The target was large ribosomal subunit protein uL10, from Bacteria candidate phyla.

Target sequence: MAKTLDQKKKELHIIKDNLQKAKSVVFADFKGIPTESLNKLKNTLIAKNSTFAVYKNTLIEKAINGLKLPTVTLSGPTALVYSFEDALTAIKELFKAQKEGLALEIRQAFLEGRLLNTAEVEQVSKLPNREQLLGQVLSGFNAPLVGFTGSLAGVQRKFLYAINSLKEKKV

Starting nanobody, numbered sequentially along its chain: EVQLVESGGGLVQAGGSLRLFCAASGFTLSYFDVAWLRQAPGKRREWVALITDDGNIYYADSVKDRFTISRDNAKNTVSLQMNSLKPEDTAIYFCARGGYVVPPLWGQGTQVTVSS

The two are predicted to dock like this:
């Protein structure tokens, strides 16, 4: 169904807002997934502060370019899966659904200002949340300014864990 | 154009107060975690205060109970109230927004000098 110019502008705004709010976004192909299974996945994601949304590739590309993110080449039908609370939650849920037999193709993701390919996204899905983040907090506390642009998100999580550790360490 | 701009720095006597402001333009600051960091001459940049996008607030031990971070969504700003300032608080203070999907963004910094 063709959308009006006004509807396309609203969708572009939503995509841009979500890309700014999200801790990660996954680009996935959902072709051939039955509606009931897809709705079940969507509901599971919503319960974990994540959102599954489908847009035309030209709108997605326009939003990415408008935010000056790394260029993404999209082909075929694309779903955006945002994770809003934690960077790994949506990624892990999508791989879990894939392992449970859903015909979901996980392609790329934005994480920590980087565009990850399928193999890199799979590697990230296996990372333990707490231990990896704490290690990054300790290692990055003395980082020079020049190293911030690609990894500041990790630095902010490092600060959160460092603060909690220092507060509880009243020995 | 997206930017963060710090202001409110200056020279102050020990025991005095300053309020720093971090103003965002070109984006909605409340979507992001925001931190204040500082760098003293000859030292590495260190974390000072953090306000997360969901409103949790954290401080470095060296400034706890003296500094207060706050967010003003209507003005698209984050501020740092600094009370009971000490000479060791002398530094360039940077505001930063966190990045996950979008890259992080840093301000240019504002100088705070605390004289004895």
């Amino acid at each position: 169904m063709a959308k009006t110019l006004d509807q396309k502008k609203k969708e572009l705004h939503i995509i841009k807002d979500n890309l700014q709010k999200a801790k990660s976004v996954v680009f996935a192909d959902f072709k051939g997934i039955p509606t009931e299974s897809l709705n079940k996945l969507k509901n599971t994601l919503i319960a974990k502060n994540s959102t599954f949304a489908v847009y035309k590739n030209t709108l997605i590309e326009k939003a990415i370019n408008g935010l000056k993110l790394p260029t993404v080449t999209l082909s075929g039908p694309t779903a955006l899966v945002y994770s809003f609370e934690d960077a790994l939650t949506a990624i892990k849920e999508l791989f879990k659904a894939q392992k449970e037999g859903l015909a979901l193709e996980i392609r790329q993701a934005f994480l920590e200002g980087r565009l990850l390919n399928t193999a890199e996204v799979e590697q990230v899905s296996k990372l333990p949340n707490r231990e990896q983040l704490l290690g990054q907090v300790l290692s990055g506390f003395n980082a020079p300014l020049v190293g911030f642009t690609g990894s500041l998100a990790g630095v902010q999580r490092k600060f959160l864990y460092a603060i909690n550790s220092l507060k509880e360490k009243k020995v | 154009e997206v930017q963060l701009v710090e202001s409110g720095g200056g020279l102050v006597q020990a025991g005095g107060s300053l309020r720093l402001f971090c103003a965002a333009s070109g984006f909605t600051l409340s979507y992001f975690d925001v931190a204040w960091l500082r760098q003293a001459p000859g030292k590495r940049r260190e974390w000072v205060a953090l306000i997360t996008d969901d409103g949790n607030i954290y401080y470095a031990d060296s400034v706890k109970d003296r500094f207060t971070i706050s967010r003003d969504n209507a003005k698209n700003t984050v501020s740092l109230q600094m009370n009971s300032l000490k000479p060791e608080d002398t530094a360039i203070y940077f505001c930063a927004r966190g990045g996950y999907v979008v890259p992080p963004l840093w301000g240019q910094g504002t100088q705070v000098t605390v004289s004895s």

Nothing was measured in the lab: every structure and outcome here is a computed prediction.

## Design 1: A96S, V101E

A96S with V101E was predicted to bind worse than the starting nanobody, which remained the reference. In the binder's CDR3 loop, Ala96 had made no stable contact, while Val101 had nestled among target Leu19, Ala22, Ser24, Val25 and Phe110. The variant could not be placed reliably, so its contacts were unknown. Burying a charge in that largely nonpolar patch was a plausible cost, though the substitutions were not tested separately.

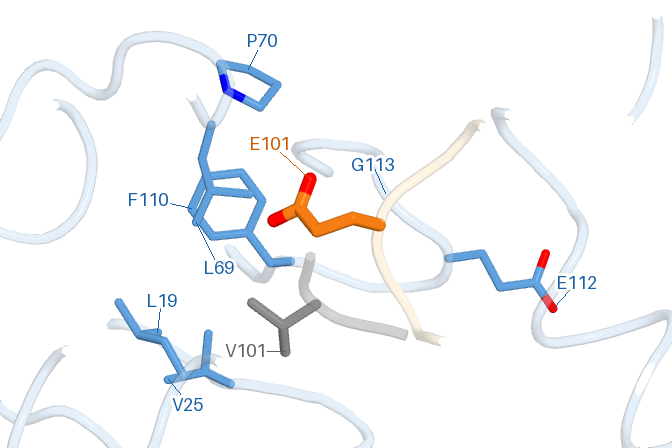
V101E overlaid on the reference pose, with the old side chain gray, the new one orange, and target residues including Leu19, Val25 and Phe110 blue. Only one of the repeated predictions is pictured each time, with dashes for its possible hydrogen bonds; the text follows the consensus of the predictions, so the two can differ.

## Design 2: G99S

G99S, also in CDR3, was predicted to weaken binding. Binder Gly99 had no lasting target contact to lose, and the variant's position was uncertain. Glycine permits backbone angles that other residues resist, so serine may have disturbed the loop's shape.

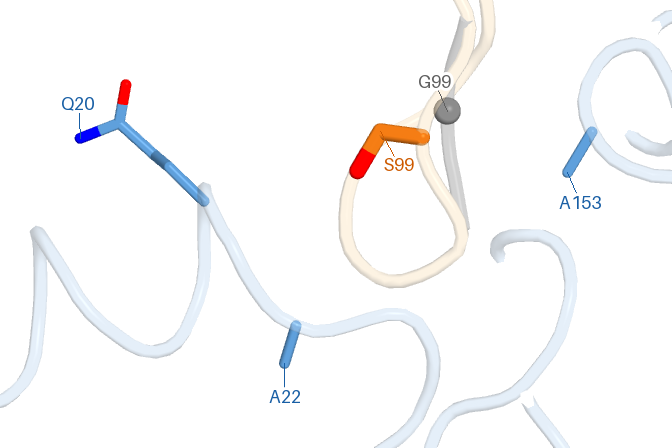
G99S overlaid on the reference pose, with target Gln20, Ala22 and Ala153.

## Design 3: Y31L

With Y31L in CDR1, predicted binding was weaker. Binder Tyr31 had lain against target Asp17, Gln20 and Lys21 and hydrogen-bonded to that aspartate. Leucine offers neither a flat ring nor a hydroxyl, which may explain why no dependable binding arrangement emerged.

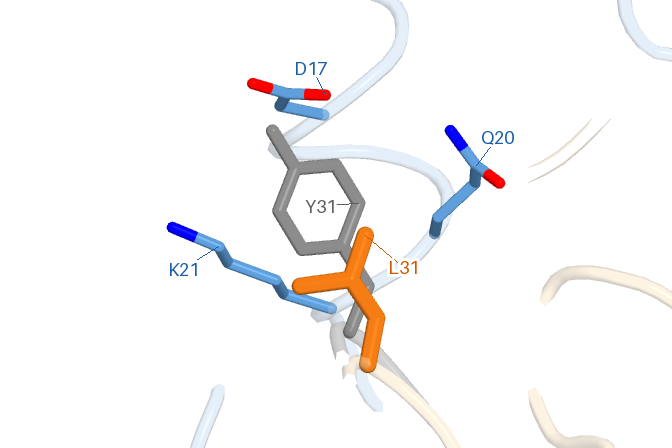
Y31L with target Asp17, Gln20 and Lys21.

## Design 4: P103L

P103L came out behind in the prediction. Binder Pro103, in CDR3, had only grazed target Leu69, and the leucine variant had no well-defined placement. So small a contact did little to explain the result.

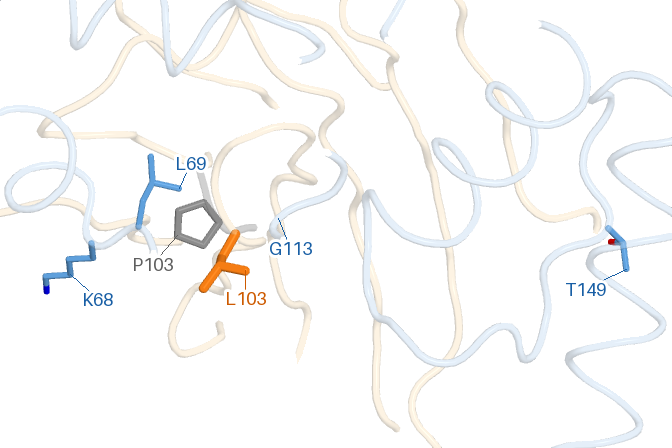
P103L with target Lys68, Leu69, Gly113 and Thr149.

## Design 5: Y58D, V101G

The predicted effect of Y58D with V101G was negative. Binder Tyr58, in CDR2, had rested on target Ile163, and binder Val101 had occupied the patch around target Leu19 and Phe110. The new complex was uncertain, but both substitutions removed nonpolar surface, and either could have been responsible.

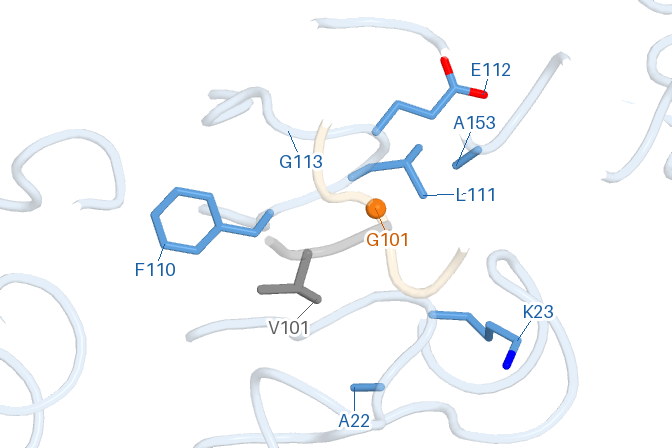
V101G overlaid on the reference pose, with target residues including Ala22, Lys23 and Phe110.

## Design 6: P104A

P104A was predicted to bind worse. Binder Pro104, in CDR3, had sat against target Thr149, whereas the alanine's contacts could not be established. Losing the ring may have cost both packing and loop stiffness.

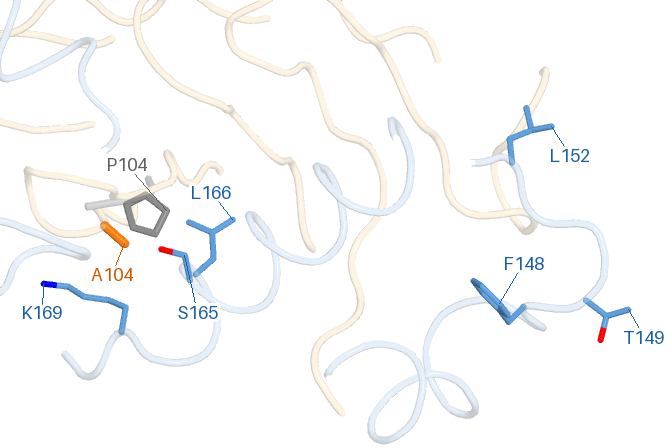
P104A with target residues including Phe148, Thr149 and Leu152.

## Design 7: Y59L, G98L, Y100E

Together, Y59L, G98L and Y100E were predicted to weaken binding. Binder Tyr59 had just brushed target Ile163, and binder Gly98 had no regular partner. Binder Tyr100 had leaned on target Lys23 and formed backbone-to-backbone hydrogen bonds with target Glu112 and Gly113. A new negative charge near that glutamate might have been unfavorable, but three changes and an unresolved complex left the cause open.

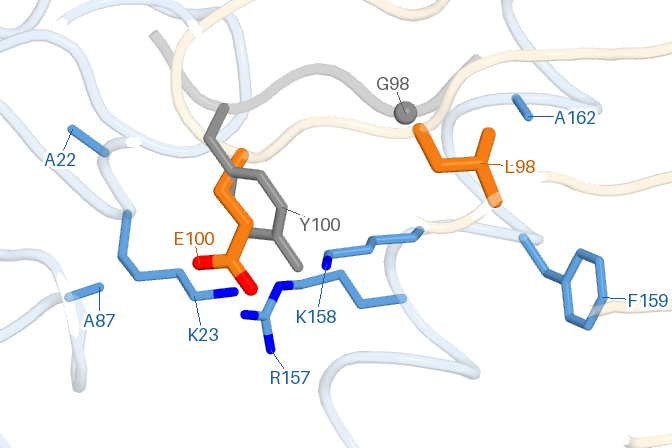
Y100E and G98L with target residues including Ala22, Lys23 and Phe159.

## Design 8: D53E, V102T

D53E with V102T fell behind the reference in the prediction. Binder Asp53, in CDR2, had formed a salt bridge with target Lys23, and binder Val102 had touched target Gln20 and Leu69. The variant gave no trustworthy geometry. Although both changes were conservative, a longer acid could have misaligned the bridge, or a hydroxyl could have spoiled the packing.

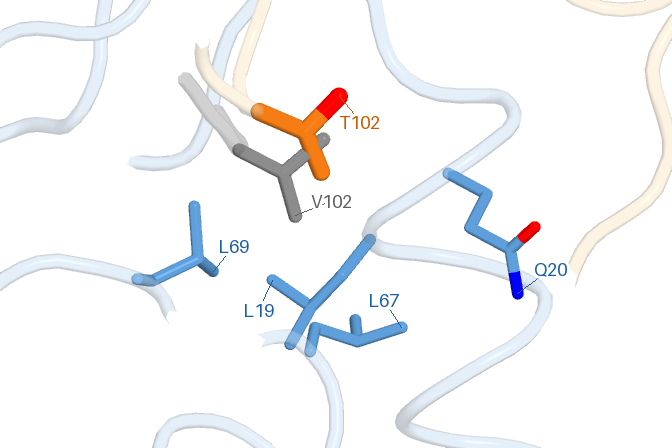
V102T with target Leu19, Gln20, Leu67 and Leu69.

## Design 9: F32Y

Predicted binding was weaker with F32Y. Binder Phe32, in CDR1, had pressed against target Gln20, and the tyrosine variant could not be positioned with confidence. The only addition was a hydroxyl, which perhaps lacked room or a hydrogen-bond partner.

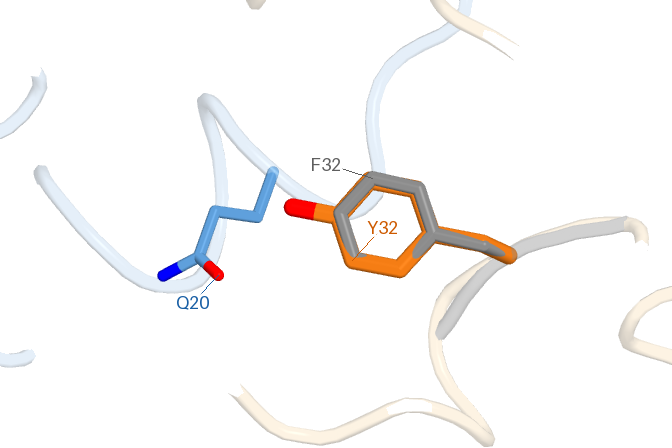
F32Y overlaid on the reference pose, with target Gln20.

## Design 10: Y31A, D53F, P103R

Y31A, D53F and P103R left predicted binding about the same and were not kept. Binder Ala31 retained only target Lys21 as a partner. Binder Phe53 exchanged the salt bridge for packing against target Phe84 and Glu85, and binder Arg103 skimmed target Lys68.

The nanobody also moved, bringing its Phe32 against target Lys21, while its Asp33 formed a salt bridge with target Lys23 and met target Phe141. These gains may have offset the losses, with an unchanged residue taking over the charge pairing.

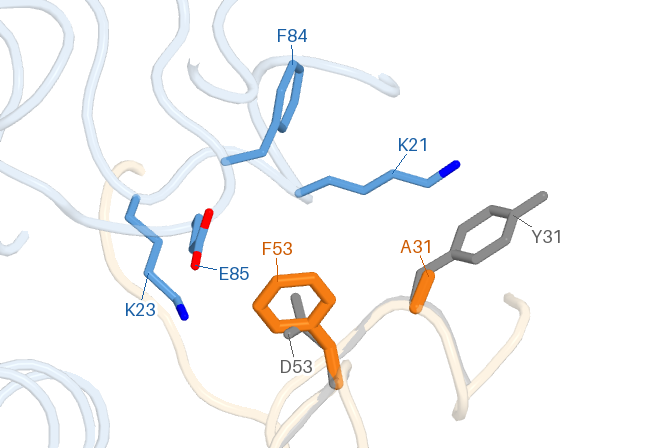
Y31A and D53F with target Lys21, Lys23, Phe84 and Glu85, the old binder overlaid on the new pose.

## Design 11: F32R, T52I, P103Y

For F32R, T52I and P103Y, the predicted effect was negative. Binder Phe32 had contacted target Gln20, while binder Thr52 and Pro103 had offered little or no direct contact. No reliable arrangement was found for the variant. Single substitutions at binder positions 32 and 103 had already fared poorly, making either a plausible contributor.

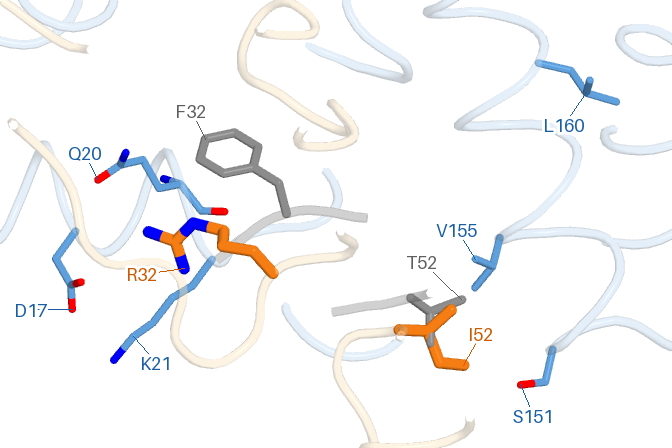
F32R and T52I with target residues including Asp17, Gln20 and Lys21.

## Design 12: F32W, Y100W, V101I

The design carrying F32W, Y100W and V101I was predicted to bind worse. All three original residues had packed along the target stretch from Leu19 to Val25, and each replacement was larger but chemically similar. Crowding was a reasonable guess, though the new complex was too uncertain to show a clash.

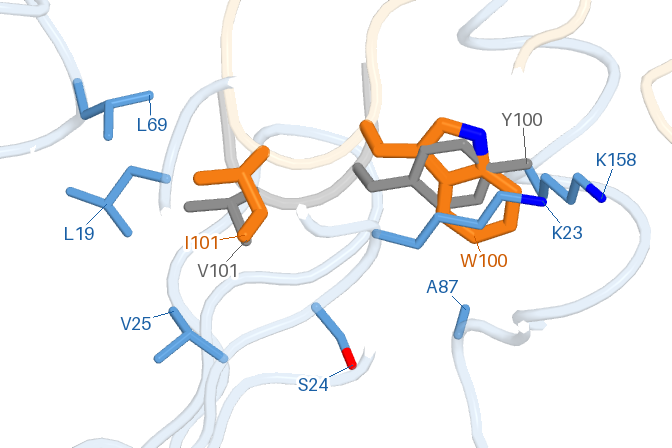
V101I and Y100W with target residues including Leu19, Lys23, Ser24 and Val25.

## Design 13: Y31W, A35F, D53R

Y31W, A35F and D53R were predicted to strengthen binding greatly, and this design became the reference. Binder Trp31 covered target Asp17, Gln20 and Lys21 as tyrosine had, without the hydrogen bond. Binder Phe35 reached target Val137, where alanine had made no stable contact. Binder Arg53 replaced the salt bridge with hydrogen bonds to the backbone of target Lys21 and Phe84, despite lying near the like charge of target Lys23.

The nanobody shifted, and its framework Trp47 met target Phe148. Broader aromatic packing and arginine's long reach to backbone carbonyls may both have helped, but no substitution could be credited alone.

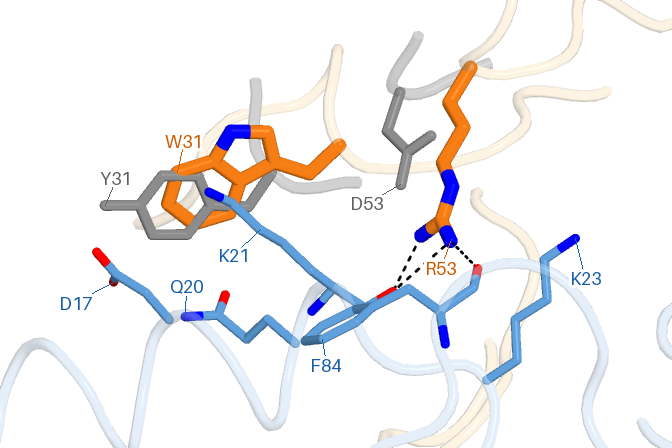
Y31W and D53R with target Asp17, Gln20, Lys21, Lys23 and Phe84.

## Design 14: Y58V, G99E, Y100R

Y58V, G99E and Y100R came out far behind the new reference in the prediction. Binder Tyr58 by now had no consistent contact, and binder Gly99 lightly touched target Glu112 and Gln136. Binder Tyr100 lay against target Lys23 and Gln136 and still made its backbone hydrogen bonds. The variant's placement was unresolved, but repulsion was possible between binder Glu99 and target Glu112, or binder Arg100 and target Lys23.

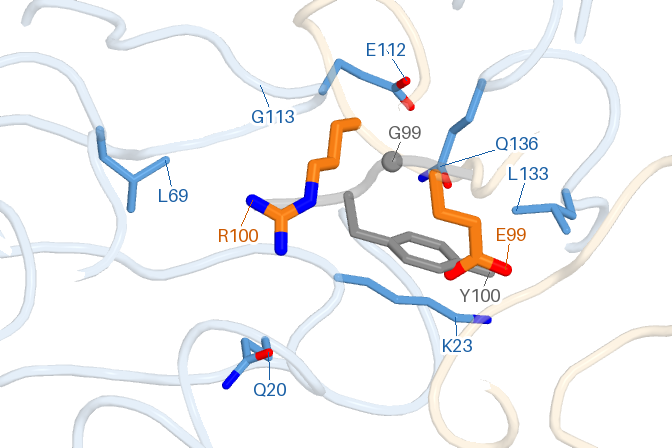
Y100R and G99E overlaid on the reference pose, with target residues including Lys23, Glu112 and Gln136.

## Design 15: G98P

G98P was predicted to bind better and was carried forward. Neither glycine nor proline held a steady target contact there, but the binder settled differently. Its Tyr100 gained packing against target Ala22, and its Val101 gained a backbone-to-backbone hydrogen bond with the same residue. Binder Trp47 moved from target Phe148 to Phe141. Proline probably acted indirectly, restricting CDR3 to a shape that suited the target.

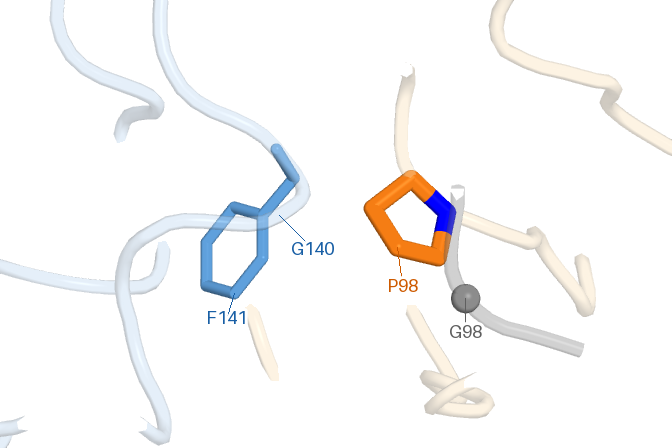
G98P with target Gly140 and Phe141.

## Design 16: A96F, Y100M

Predicted binding was stronger with A96F and Y100M, and both joined the reference. Binder Phe96, like the alanine before it, had no persistent target contact. As the nanobody repositioned, its Met100 added target Lys21 to the existing packing against Ala22 and Lys23, and preserved the backbone bonds to target Glu112 and Gly113. Flexible methionine may have followed this surface more closely, or phenylalanine may have supported the loop from within the binder.

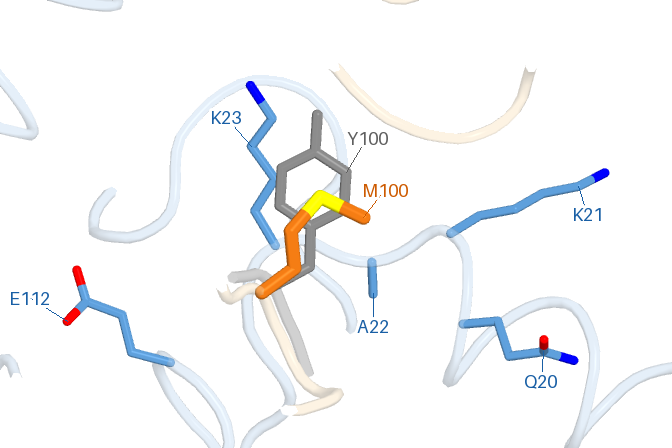
Y100M with target Gln20, Lys21, Ala22, Lys23 and Glu112.

## Design 17: R53H, Y58F

R53H with Y58F was predicted to weaken binding sharply, so the reference stayed. Binder Arg53 had hydrogen-bonded to the backbone of target Lys21 and Phe84, whereas the shorter histidine only grazed target Lys23. In the shifted complex, binder Phe58 gained a contact with target Asn164. The lost hydrogen bonds were the likelier cause, although R53H was not tested alone.

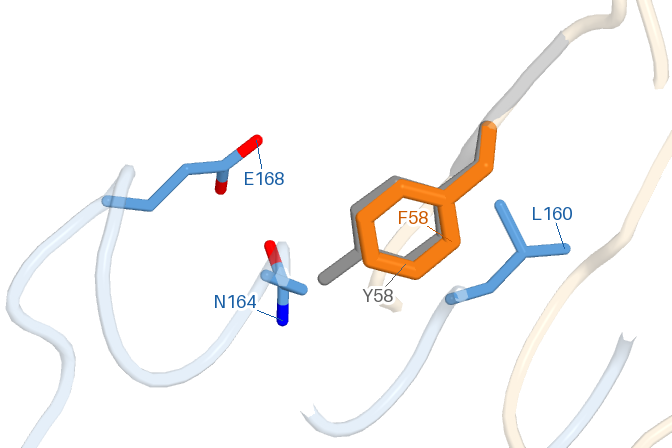
Y58F with target Leu160, Asn164 and Glu168, the old binder overlaid on the new pose.

## Design 18: F35W, P103H

F35W with P103H came out behind in the prediction and was not kept. Binder Phe35 had by then rested on target Leu138, but tryptophan made no stable contact in the altered pose. Binder His103 kept proline's contact with target Gly113 and added a hydrogen bond to the backbone of target Lys68. The loss of nonpolar packing may have outweighed that bond, or the loop may have missed proline's rigidity.

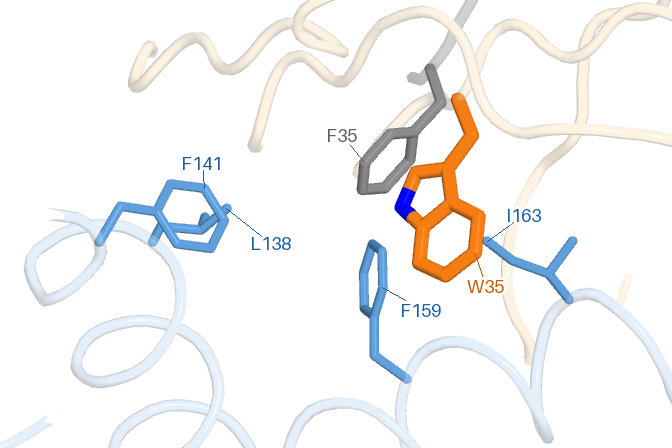
F35W with target Leu138, Phe141, Phe159 and Ile163.

## What this target wants from a binder

Design 16 was the best overall and was predicted to bind far better than the start, with a confidently modelled interface. It carried Y31W, A35F, D53R, A96F, G98P and Y100M.

Final sequence: EVQLVESGGGLVQAGGSLRLFCAASGFTLSWFDVFWLRQAPGKRREWVALITRDGNIYYADSVKDRFTISRDNAKNTVSLQMNSLKPEDTAIYFCFRPGMVVPPLWGQGTQVTVSS

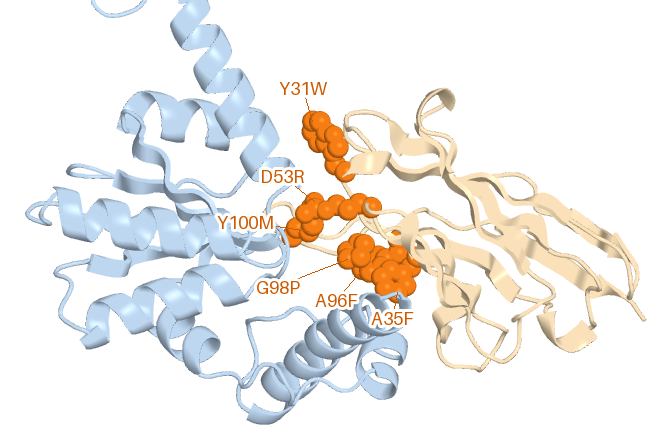
The whole final complex, with the target pale blue, the binder pale orange and the side chains that differ from the start as orange spheres.

The predictions favored a CDR3 that combined backbone pairing with compact nonpolar packing. Binder Met100 lay along target Lys21 to Lys23 while its backbone bonded to target Glu112 and Gly113. Binder Val101 filled the patch around target Leu19, Val25 and Phe110, and binder Val102 met target Gln20 and Leu69. Prolines at binder positions 98, 103 and 104 were each preferred in a single-substitution comparison, possibly for holding the loop's shape.

Around that loop, the favored design placed aromatic binder residues Trp31 and Phe32 against the target helix containing Gln20. Binder Phe35 and Trp47 covered target Leu138, with the tryptophan also reaching target Phe141. At binder position 53, the best designs had arginine, a long hydrogen-bond donor able to reach the target backbone.

The predictions argued against leucine at binder position 31, tyrosine at 32 and serine at 99. More tentatively, because these changes came in groups, they disfavored replacing binder Val101, putting charges at 99 or 100, shortening Arg53 or enlarging Phe35.